The target is an archaeal KaiC-like domain-containing protein.

Target sequence: MTTNTNAVELVKEAIDRGAEIILVKVDSKKYVKMSLELVKHFTEFAEGIFVTLNRPYFSLKKMLLKEGVDISKLYFIDCITLQLGGQVIDEERCFYLTSPDPVQLQVTIERAMDLVTVNNRFIYLDSLSTISLYKSFETLVKFLRHLTGKMRLRGFVGTIFTIEKEMDESYYSQISLMVDEVIEVD

Starting minibinder sequence: DEELKIKTRILHSSSIVLALDKKIQDGKATKKDIKLLIKKLKTLSALLQIRKGEKVYTTVNKKSVEKVAKELGLKIDVDKQMKKIKKYQ

Backbone model:
């Protein structure tokens, strides 16, 4: 048994222990595959919000469908298409932001939370390192504190992906204090 | 649920109107963008009238766009949008 085949099991075990906010640290080579497997798992029993900061929605949609993810279980917040000069796709479950601005993002996430009415609810944030490219670490911490607080109040479980070596080790330490569990996937 | 569908369409359509406002301000909006903008402004106006129990009229003009922006709290440049829309119509 390899650690990369256990990512779904590690997250399930954390949730069983009562974790609401889970930070997943993953090697850059495994990042995409592991994130798709986790999202697929959550969509089998829950509905949620996929915040994409790295991939335009149209590309992300193709990847999710290829992996067999039921995208009807997801609302998408696209923080990248407009920055890349891409075309807006007229699909009702996708919401576009003009930039990865933490204030605009938080407002949009909270409005999207109102759309998820099922009992099992999740947020998938991909990824923290993209926000840090545009804003100071202090701003990132304030965003995470507010986001995680709202998730707990509204009963959302959240997996926050971060790629190993993309952020300062002191940043990882501080972020780890704001989450319930940290899972490292080799 | 009909109310959930309305909320979803408002959030989606509002996000597109804001996005296309940005493209207009940057001078990067295409004819396809303006066609989509008109569609979404009509959708938002219709959804707001449905919520109020009114008969639906989807005329896009300065007054109707100002009303949509005010009711939904959209920070857009109505005059610039209308200038582009009039060139398309």
């Amino acid at each position: 048994m390899t650690t990369n085949t256990n990512a779904v099991e590690l997250v399930k075990e954390a949730i069983d222990r009562g974790a609401e906010i889970i930070l997943v640290k993953v090697d850059s080579k495994k990042y995409v595959k592991m994130s798709l497997e986790l999202v697929k798992h959550f969509t089998e029993f829950a509905e949620g919000i996929f915040v994409t900061l790295n991939r335009p929605y149209f590309s992300l949609k193709k990847m999710l469908l290829k992996e067999g993810v039921d995208i009807s279980k997801l609302y998408f917040i696209d923080c990248i298409t407009l920055q890349l000069g891409g075309q807006v796709i007229d699909e009702e479950r996708c919401f576009y932001l003009t930039s990865p601005d933490p204030v605009q993002l938080q407002v949009t996430i909270e409005r999207a939370m109102d759309l998820v009415t099922v009992n099992n609810r999740f947020i998938y944030l991909d990824s923290l390192s993209t926000i840090s490219l545009y804003k100071s670490f202090e701003t990132l911490v304030k965003f995470l504190r507010h986001l995680t607080g709202k998730m707990r109040l509204r009963g959302f479980v959240g997996t926050i992906f971060t790629i190993e070596k993309e952020m300062d080790e002191s940043y990882y330490s501080q972020i780890s204090l704001m989450v319930d569990e940290v899972i490292e996937v080799d | 649920d009909e109310e959930l569908k309305i909320k979803t369409r408002i959030l989606h359509s509002s996000s597109i109107v804001l996005a296309l406002d940005k493209k207009i301000q940057d001078g990067k909006a295409t004819k396809k963008d303006i066609k989509l903008l008109i569609k979404k402004l009509k959708t938002l106006s219709a959804l707001l009238q449905i919520r109020k129990g009114e008969k639906v009229y989807t005329t896009v003009n300065k007054k109707s766009v100002e009303k949509v922006a005010k009711e939904l709290g959209l920070k857009i440049d109505v005059d610039k949008q209308m200038k582009k829309i009039k060139k398309y119509q």

All structures and binding changes described here are computational predictions, not experimental observations.

Q: Binder Leu11, in helix 1, rests against target Phe95 and Arg111. What does p.Leu11Met do?

A: Predicted affinity increases, and this candidate becomes the working design. Met11 keeps both partners and also reaches target Ala112 and Leu115, probably because its longer, flexible chain follows the surface better. Other contacts shift too, with binder Lys7 meeting target Leu115 and binder Ile16 meeting target Tyr96.

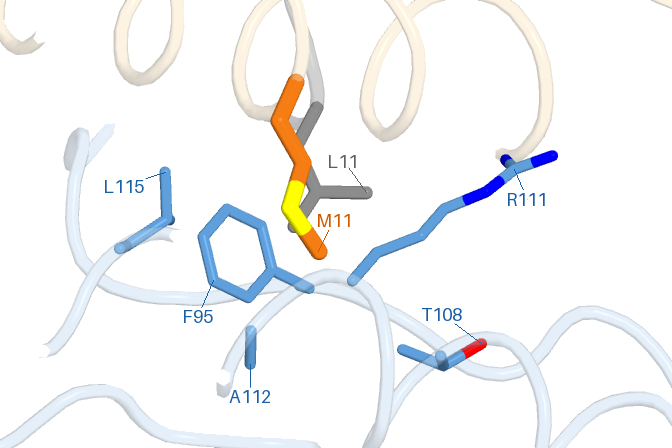
The p.Leu11Met site, with the old side chain in gray, the new one in orange, and target Phe95, Thr108, Arg111, Ala112 and Leu115 in blue. The close-ups each come from a single predicted structure, whose polar contacts are dashed; the text follows the consensus of the predictions, so the two can differ.

Q: Near the start of helix 1, binder Leu4 contacts target Leu115 and Thr117. How does p.Leu4Asp fare?

A: The modelled interaction gets weaker, so the mutation is dropped. Asp4 loses target Leu115 and only grazes Thr117. A charged carboxylate is likely a poor partner for that leucine.

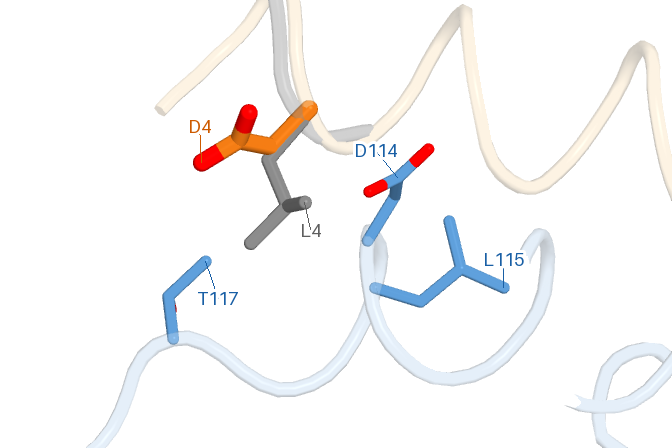
Mutation p.Leu4Asp beside target Asp114, Leu115 and Thr117.

Q: What if the same Leu4, against target Leu115 and Thr117, undergoes p.Leu4Val?

A: This is predicted to be beneficial and joins p.Leu11Met in the working design. Val4 retains target Leu115, while binder Met11 trades Leu115 for target Thr108, binder His12 gains target Phe95, and binder Lys7 eases off Leu115. A compact hydrophobic residue may let the helix settle more comfortably.

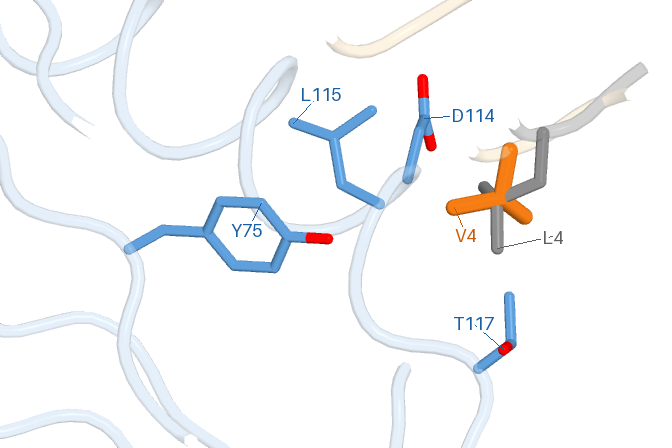
Mutation p.Leu4Val with target Tyr75, Asp114, Leu115 and Thr117.

Q: Binder Ser15, in helix 1, touches target Phe95 and hydrogen-bonds to the backbone of Tyr96 in the same target strand. What follows from p.Ser15Leu?

A: Predicted affinity decreases sharply, and Ser15 stays. The candidate cannot be placed reliably on the target. Leucine's side chain cannot make the hydrogen bond and offers no polar substitute, which may explain the loss.

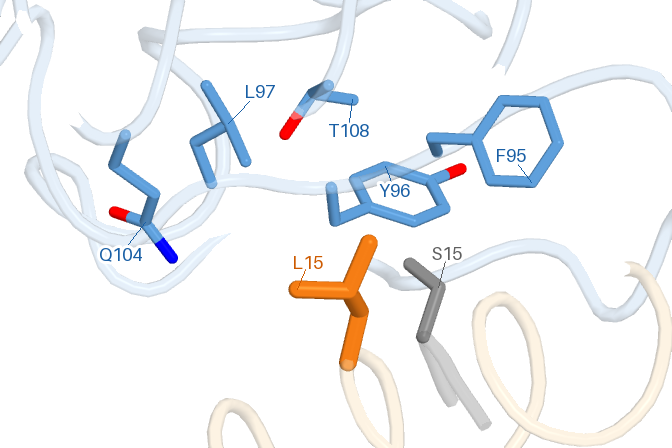
Mutation p.Ser15Leu among target Phe95, Tyr96, Leu97, Gln104 and Thr108.

Q: Binder Arg9, in helix 1, forms a salt bridge with target Glu92. What is the effect of p.Arg9Ala?

A: It is predicted to be neutral, and the working design stands. Ala9 hardly reaches Glu92, suggesting that the salt bridge contributes little.

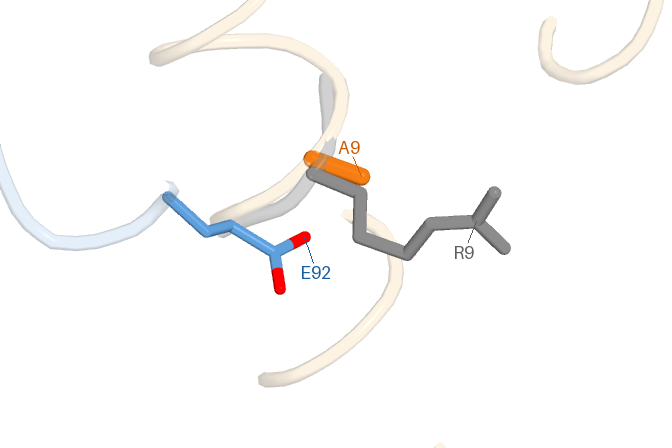
Mutation p.Arg9Ala opposite target Glu92.

Q: In helix 2, binder Lys40 makes a salt bridge with target Asp90. Does p.Lys40Asn change anything?

A: Predicted affinity stays about level, and Lys40 is kept. Asn40 hydrogen-bonds to the same aspartate, so one polar contact seems to replace another.

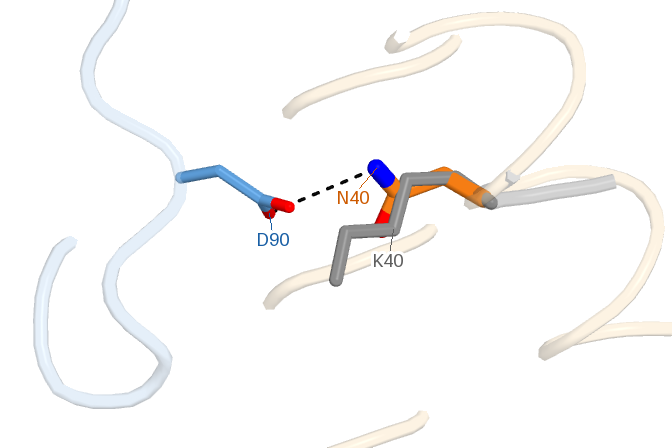
Mutation p.Lys40Asn next to target Asp90.

Q: Binder Lys7, in helix 1, only brushes target Leu115. What happens with p.Lys7Gly?

A: The mutation is expected to reduce affinity greatly and is discarded. No dependable binding arrangement emerges. So slight a contact does not explain this, but glycine's flexibility may destabilize the helix.

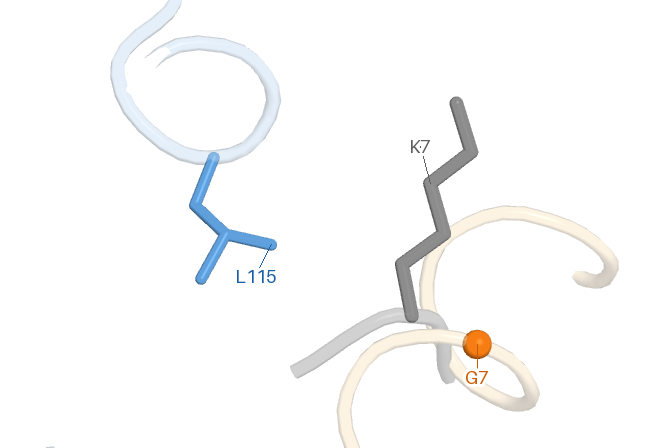
Mutation p.Lys7Gly near target Leu115.

Q: Binder Leu36, in helix 2, lies against Asp90 in a target loop. How does p.Leu36Gln compare?

A: Predicted affinity decreases, so Leu36 remains. Gln36 merely skims target Val88 and Asp90, and binder Lys22 loses target Leu82. Leucine's fit seems to matter more here than offering the aspartate a polar partner.

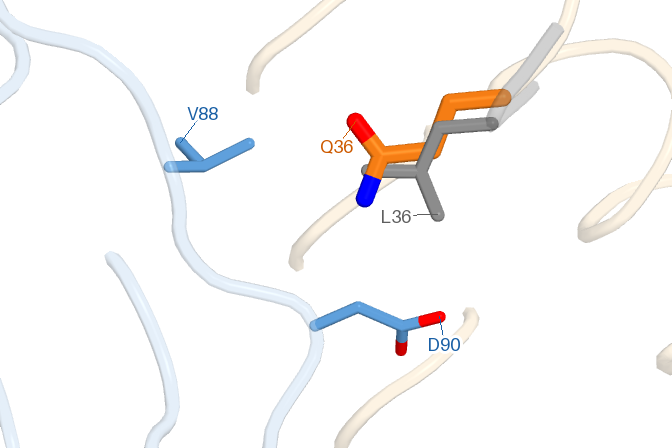
Mutation p.Leu36Gln with target Val88 and Asp90.

Q: Late in helix 1, binder Lys23 leans on target Leu82. What comes of p.Lys23Leu?

A: The modelled interaction is about as strong as before, and the mutation is not adopted. Leu23 makes only glancing contact with target Leu82 and Val88, so its hydrophobic surface probably goes largely unused.

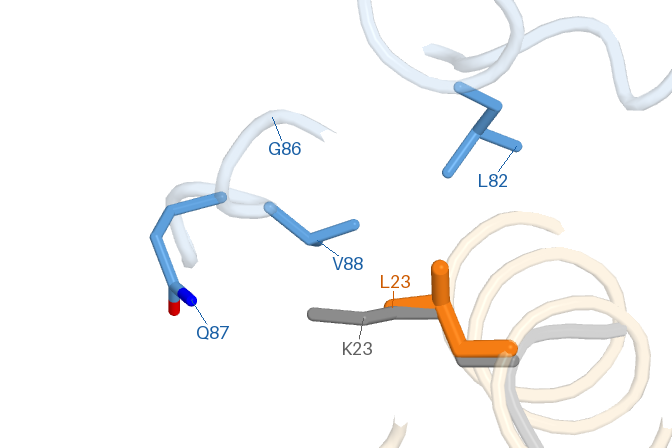
Mutation p.Lys23Leu alongside target Leu82, Gly86, Gln87 and Val88.

Q: Binder Asp33, in helix 2, hydrogen-bonds to target Gln87. What does p.Asp33Gln bring?

A: It is predicted to be strongly deleterious, and Asp33 is retained. The binder's placement becomes uncertain. Aspartate's short reach or its charge may be needed, either for that bond or for the binder's own fold.

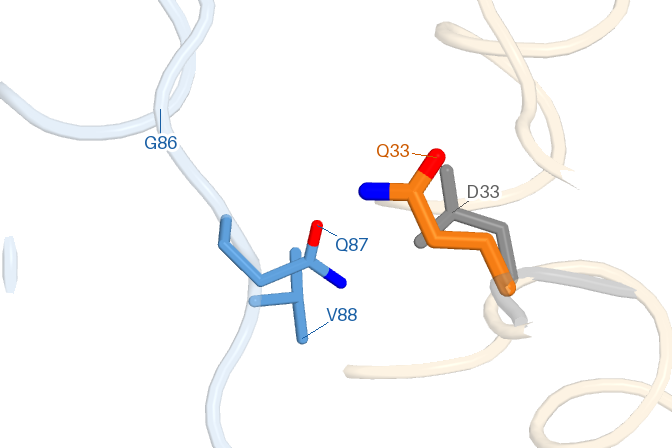
Mutation p.Asp33Gln, overlaid on the earlier design's pose, with target Gly86, Gln87 and Val88.

Q: Binder Leu36 sits against target Asp90. What is the result of p.Leu36Arg?

A: The modelled interaction gets much weaker, and the candidate is set aside. There is no trustworthy complex to inspect. Although arginine could in principle pair with aspartate, its long, charged chain probably fits this spot poorly.

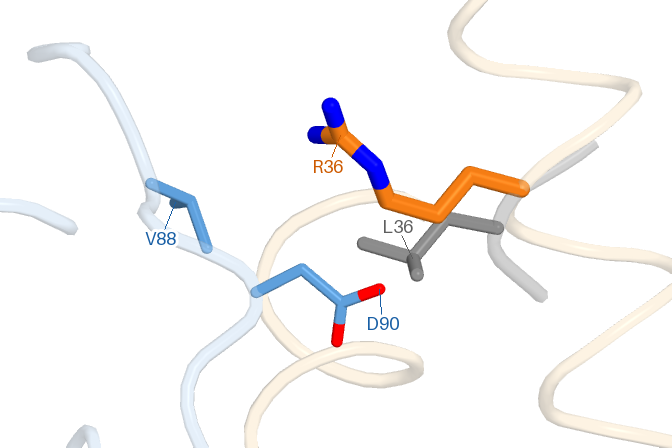
Mutation p.Leu36Arg beside target Val88 and Asp90.

Q: Binder Ile16, in helix 1, contacts target Val88 and Tyr96. How does p.Ile16Trp turn out?

A: Predicted affinity decreases steeply, so Ile16 stays. No binding mode is well supported, possibly because the bulky indole cannot fit where the target's loop and strand meet.

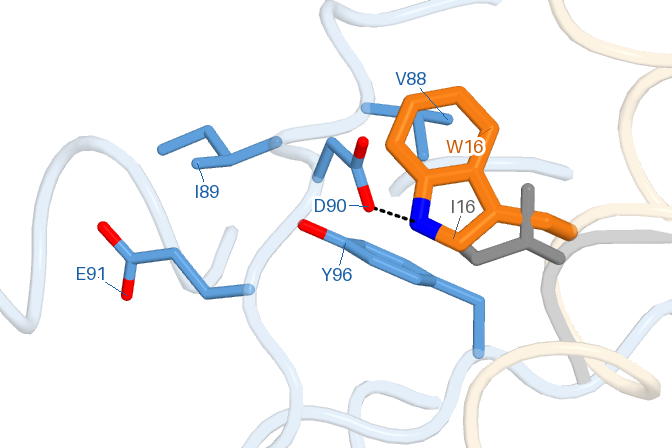
Mutation p.Ile16Trp among target Val88, Ile89, Asp90, Glu91 and Tyr96.

Q: Binder Ser15 meets target Phe95 and bonds to the backbone of target Tyr96. What about p.Ser15Tyr?

A: This is predicted to be neutral, and the working design keeps serine. Tyr15 lies against target Phe95 and Thr108 and hydrogen-bonds to the latter. Meanwhile, binder Met11 loses Thr108, and binder His12 loses Phe95 and its bond to the backbone of target Cys94. Gains and losses appear to cancel, and size alone is unlikely to explain leucine's result here.

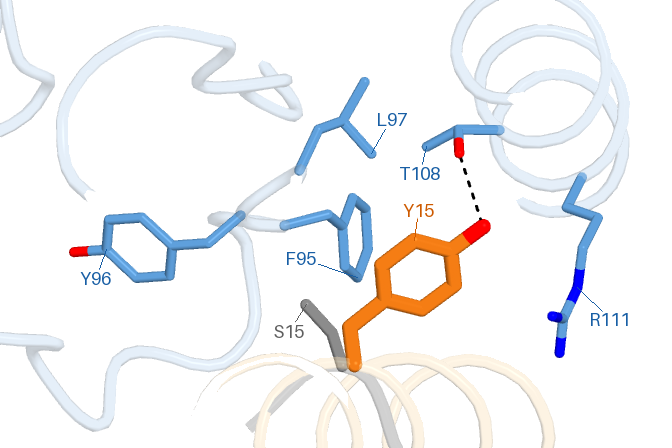
Mutation p.Ser15Tyr with target Phe95, Tyr96, Leu97, Thr108 and Arg111.

Q: Binder Val4 touches target Leu115. Where does p.Val4Phe lead?

A: It is expected to reduce affinity markedly and is not kept. The candidate finds no convincing position on the target. Since valine also outperforms leucine in the predictions, the aromatic ring is probably too large.

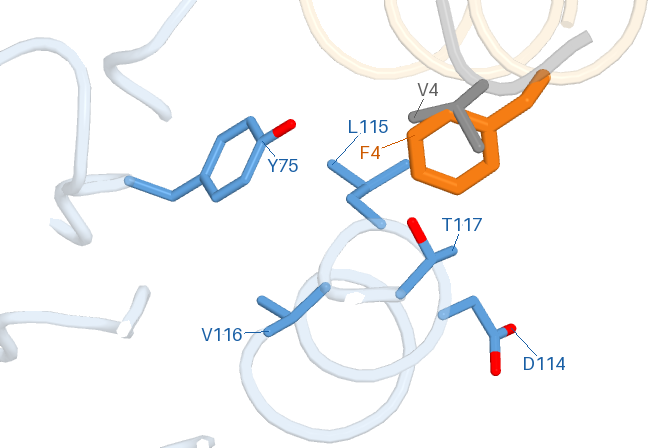
Mutation p.Val4Phe, superimposed on the earlier design's pose, with target Tyr75, Asp114, Leu115, Val116 and Thr117.

Q: Binder Lys23 rests on target Leu82. What does p.Lys23Arg do?

A: Predicted affinity is essentially unchanged, so Lys23 remains. Arg23 hydrogen-bonds to the backbone of target Gly86 instead. Binder Thr8 and Ser15 gain contact with the target while Ile16 and Lys22 lose some, apparently an even exchange.

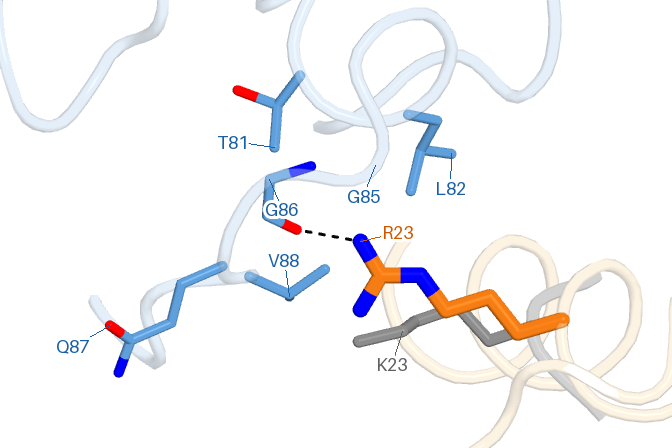
Mutation p.Lys23Arg near target Leu82, Gly86, Gln87 and Val88.

Q: With binder Leu36 against target Asp90, how does p.Leu36Tyr fare?

A: The mutation is predicted to be highly deleterious and is dropped. Tyr36 contacts target Val88 in place of Asp90, binder Thr8 gains target Phe95, and binder Lys22 loses target Leu82. Together with glutamine and arginine, this suggests that leucine's particular size and shape suit the site.

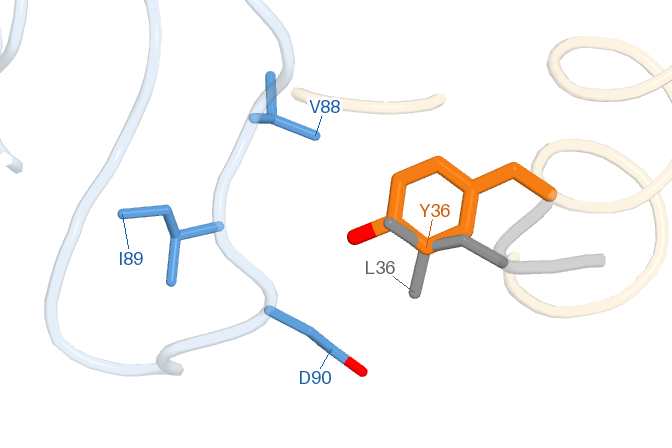
Mutation p.Leu36Tyr next to target Val88, Ile89 and Asp90.

Q: Binder Ala19, in helix 1, touches target Leu82. What is the effect of p.Ala19Val?

A: It is expected to enhance affinity and enters the working design. Val19 keeps Leu82 and adds target Tyr96, plausibly filling spare hydrophobic space between them. Binder Thr8 and Ser15 gain contact with target Phe95 and Tyr96 respectively, while binder Lys22 loses target Thr98.

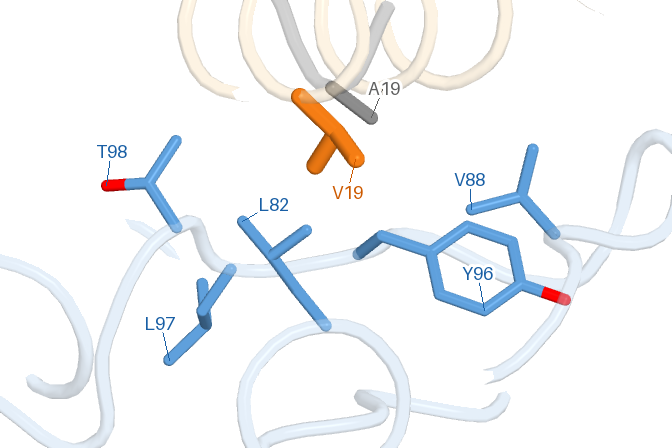
Mutation p.Ala19Val among target Leu82, Val88, Tyr96, Leu97 and Thr98.

The best design overall is p.Leu4Val/p.Leu11Met/p.Ala19Val. Its predicted affinity is far higher than that of the starting design, and its interface is modelled with confidence.

Final sequence: DEEVKIKTRIMHSSSIVLVLDKKIQDGKATKKDIKLLIKKLKTLSALLQIRKGEKVYTTVNKKSVEKVAKELGLKIDVDKQMKKIKKYQ

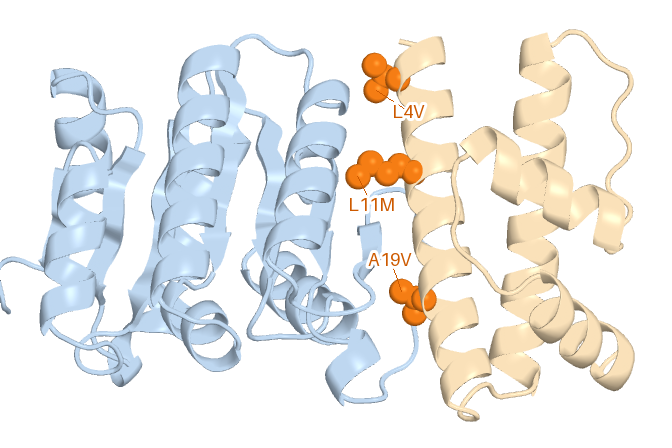
The whole final complex, with the target in pale blue, the binder in pale orange and the side chains that differ from the start as orange spheres.

The predictions favor a binder whose first helix lays moderately sized hydrophobic side chains along the target. That means compact Val4 against target Leu115, flexible Met11 between target Phe95 and the helix bearing Thr108, Arg111 and Ala112, Ile16 against target Val88 and Tyr96, and Val19 against target Leu82 and Tyr96. In helix 2, they favor Leu36 against target Asp90, and aspartate over glutamine at position 33.

Polar contacts complete the modelled interface. Binder position 15 appears to need a hydrogen-bonding side chain, with serine and tyrosine about equal. Binder His12 bonds to target Asp90 and the backbones of Glu91 and Cys94, and binder Lys39 pairs with Asp90, though no mutation tests either residue. Binder positions 9, 23 and 40 tolerate the substitutions tried, without predicted gain.

On the binder, the predictions argue against aromatic bulk at positions 4, 16 and 36, aspartate at 4, glutamine or arginine at 36, leucine at 15, and glycine within the helix at 7.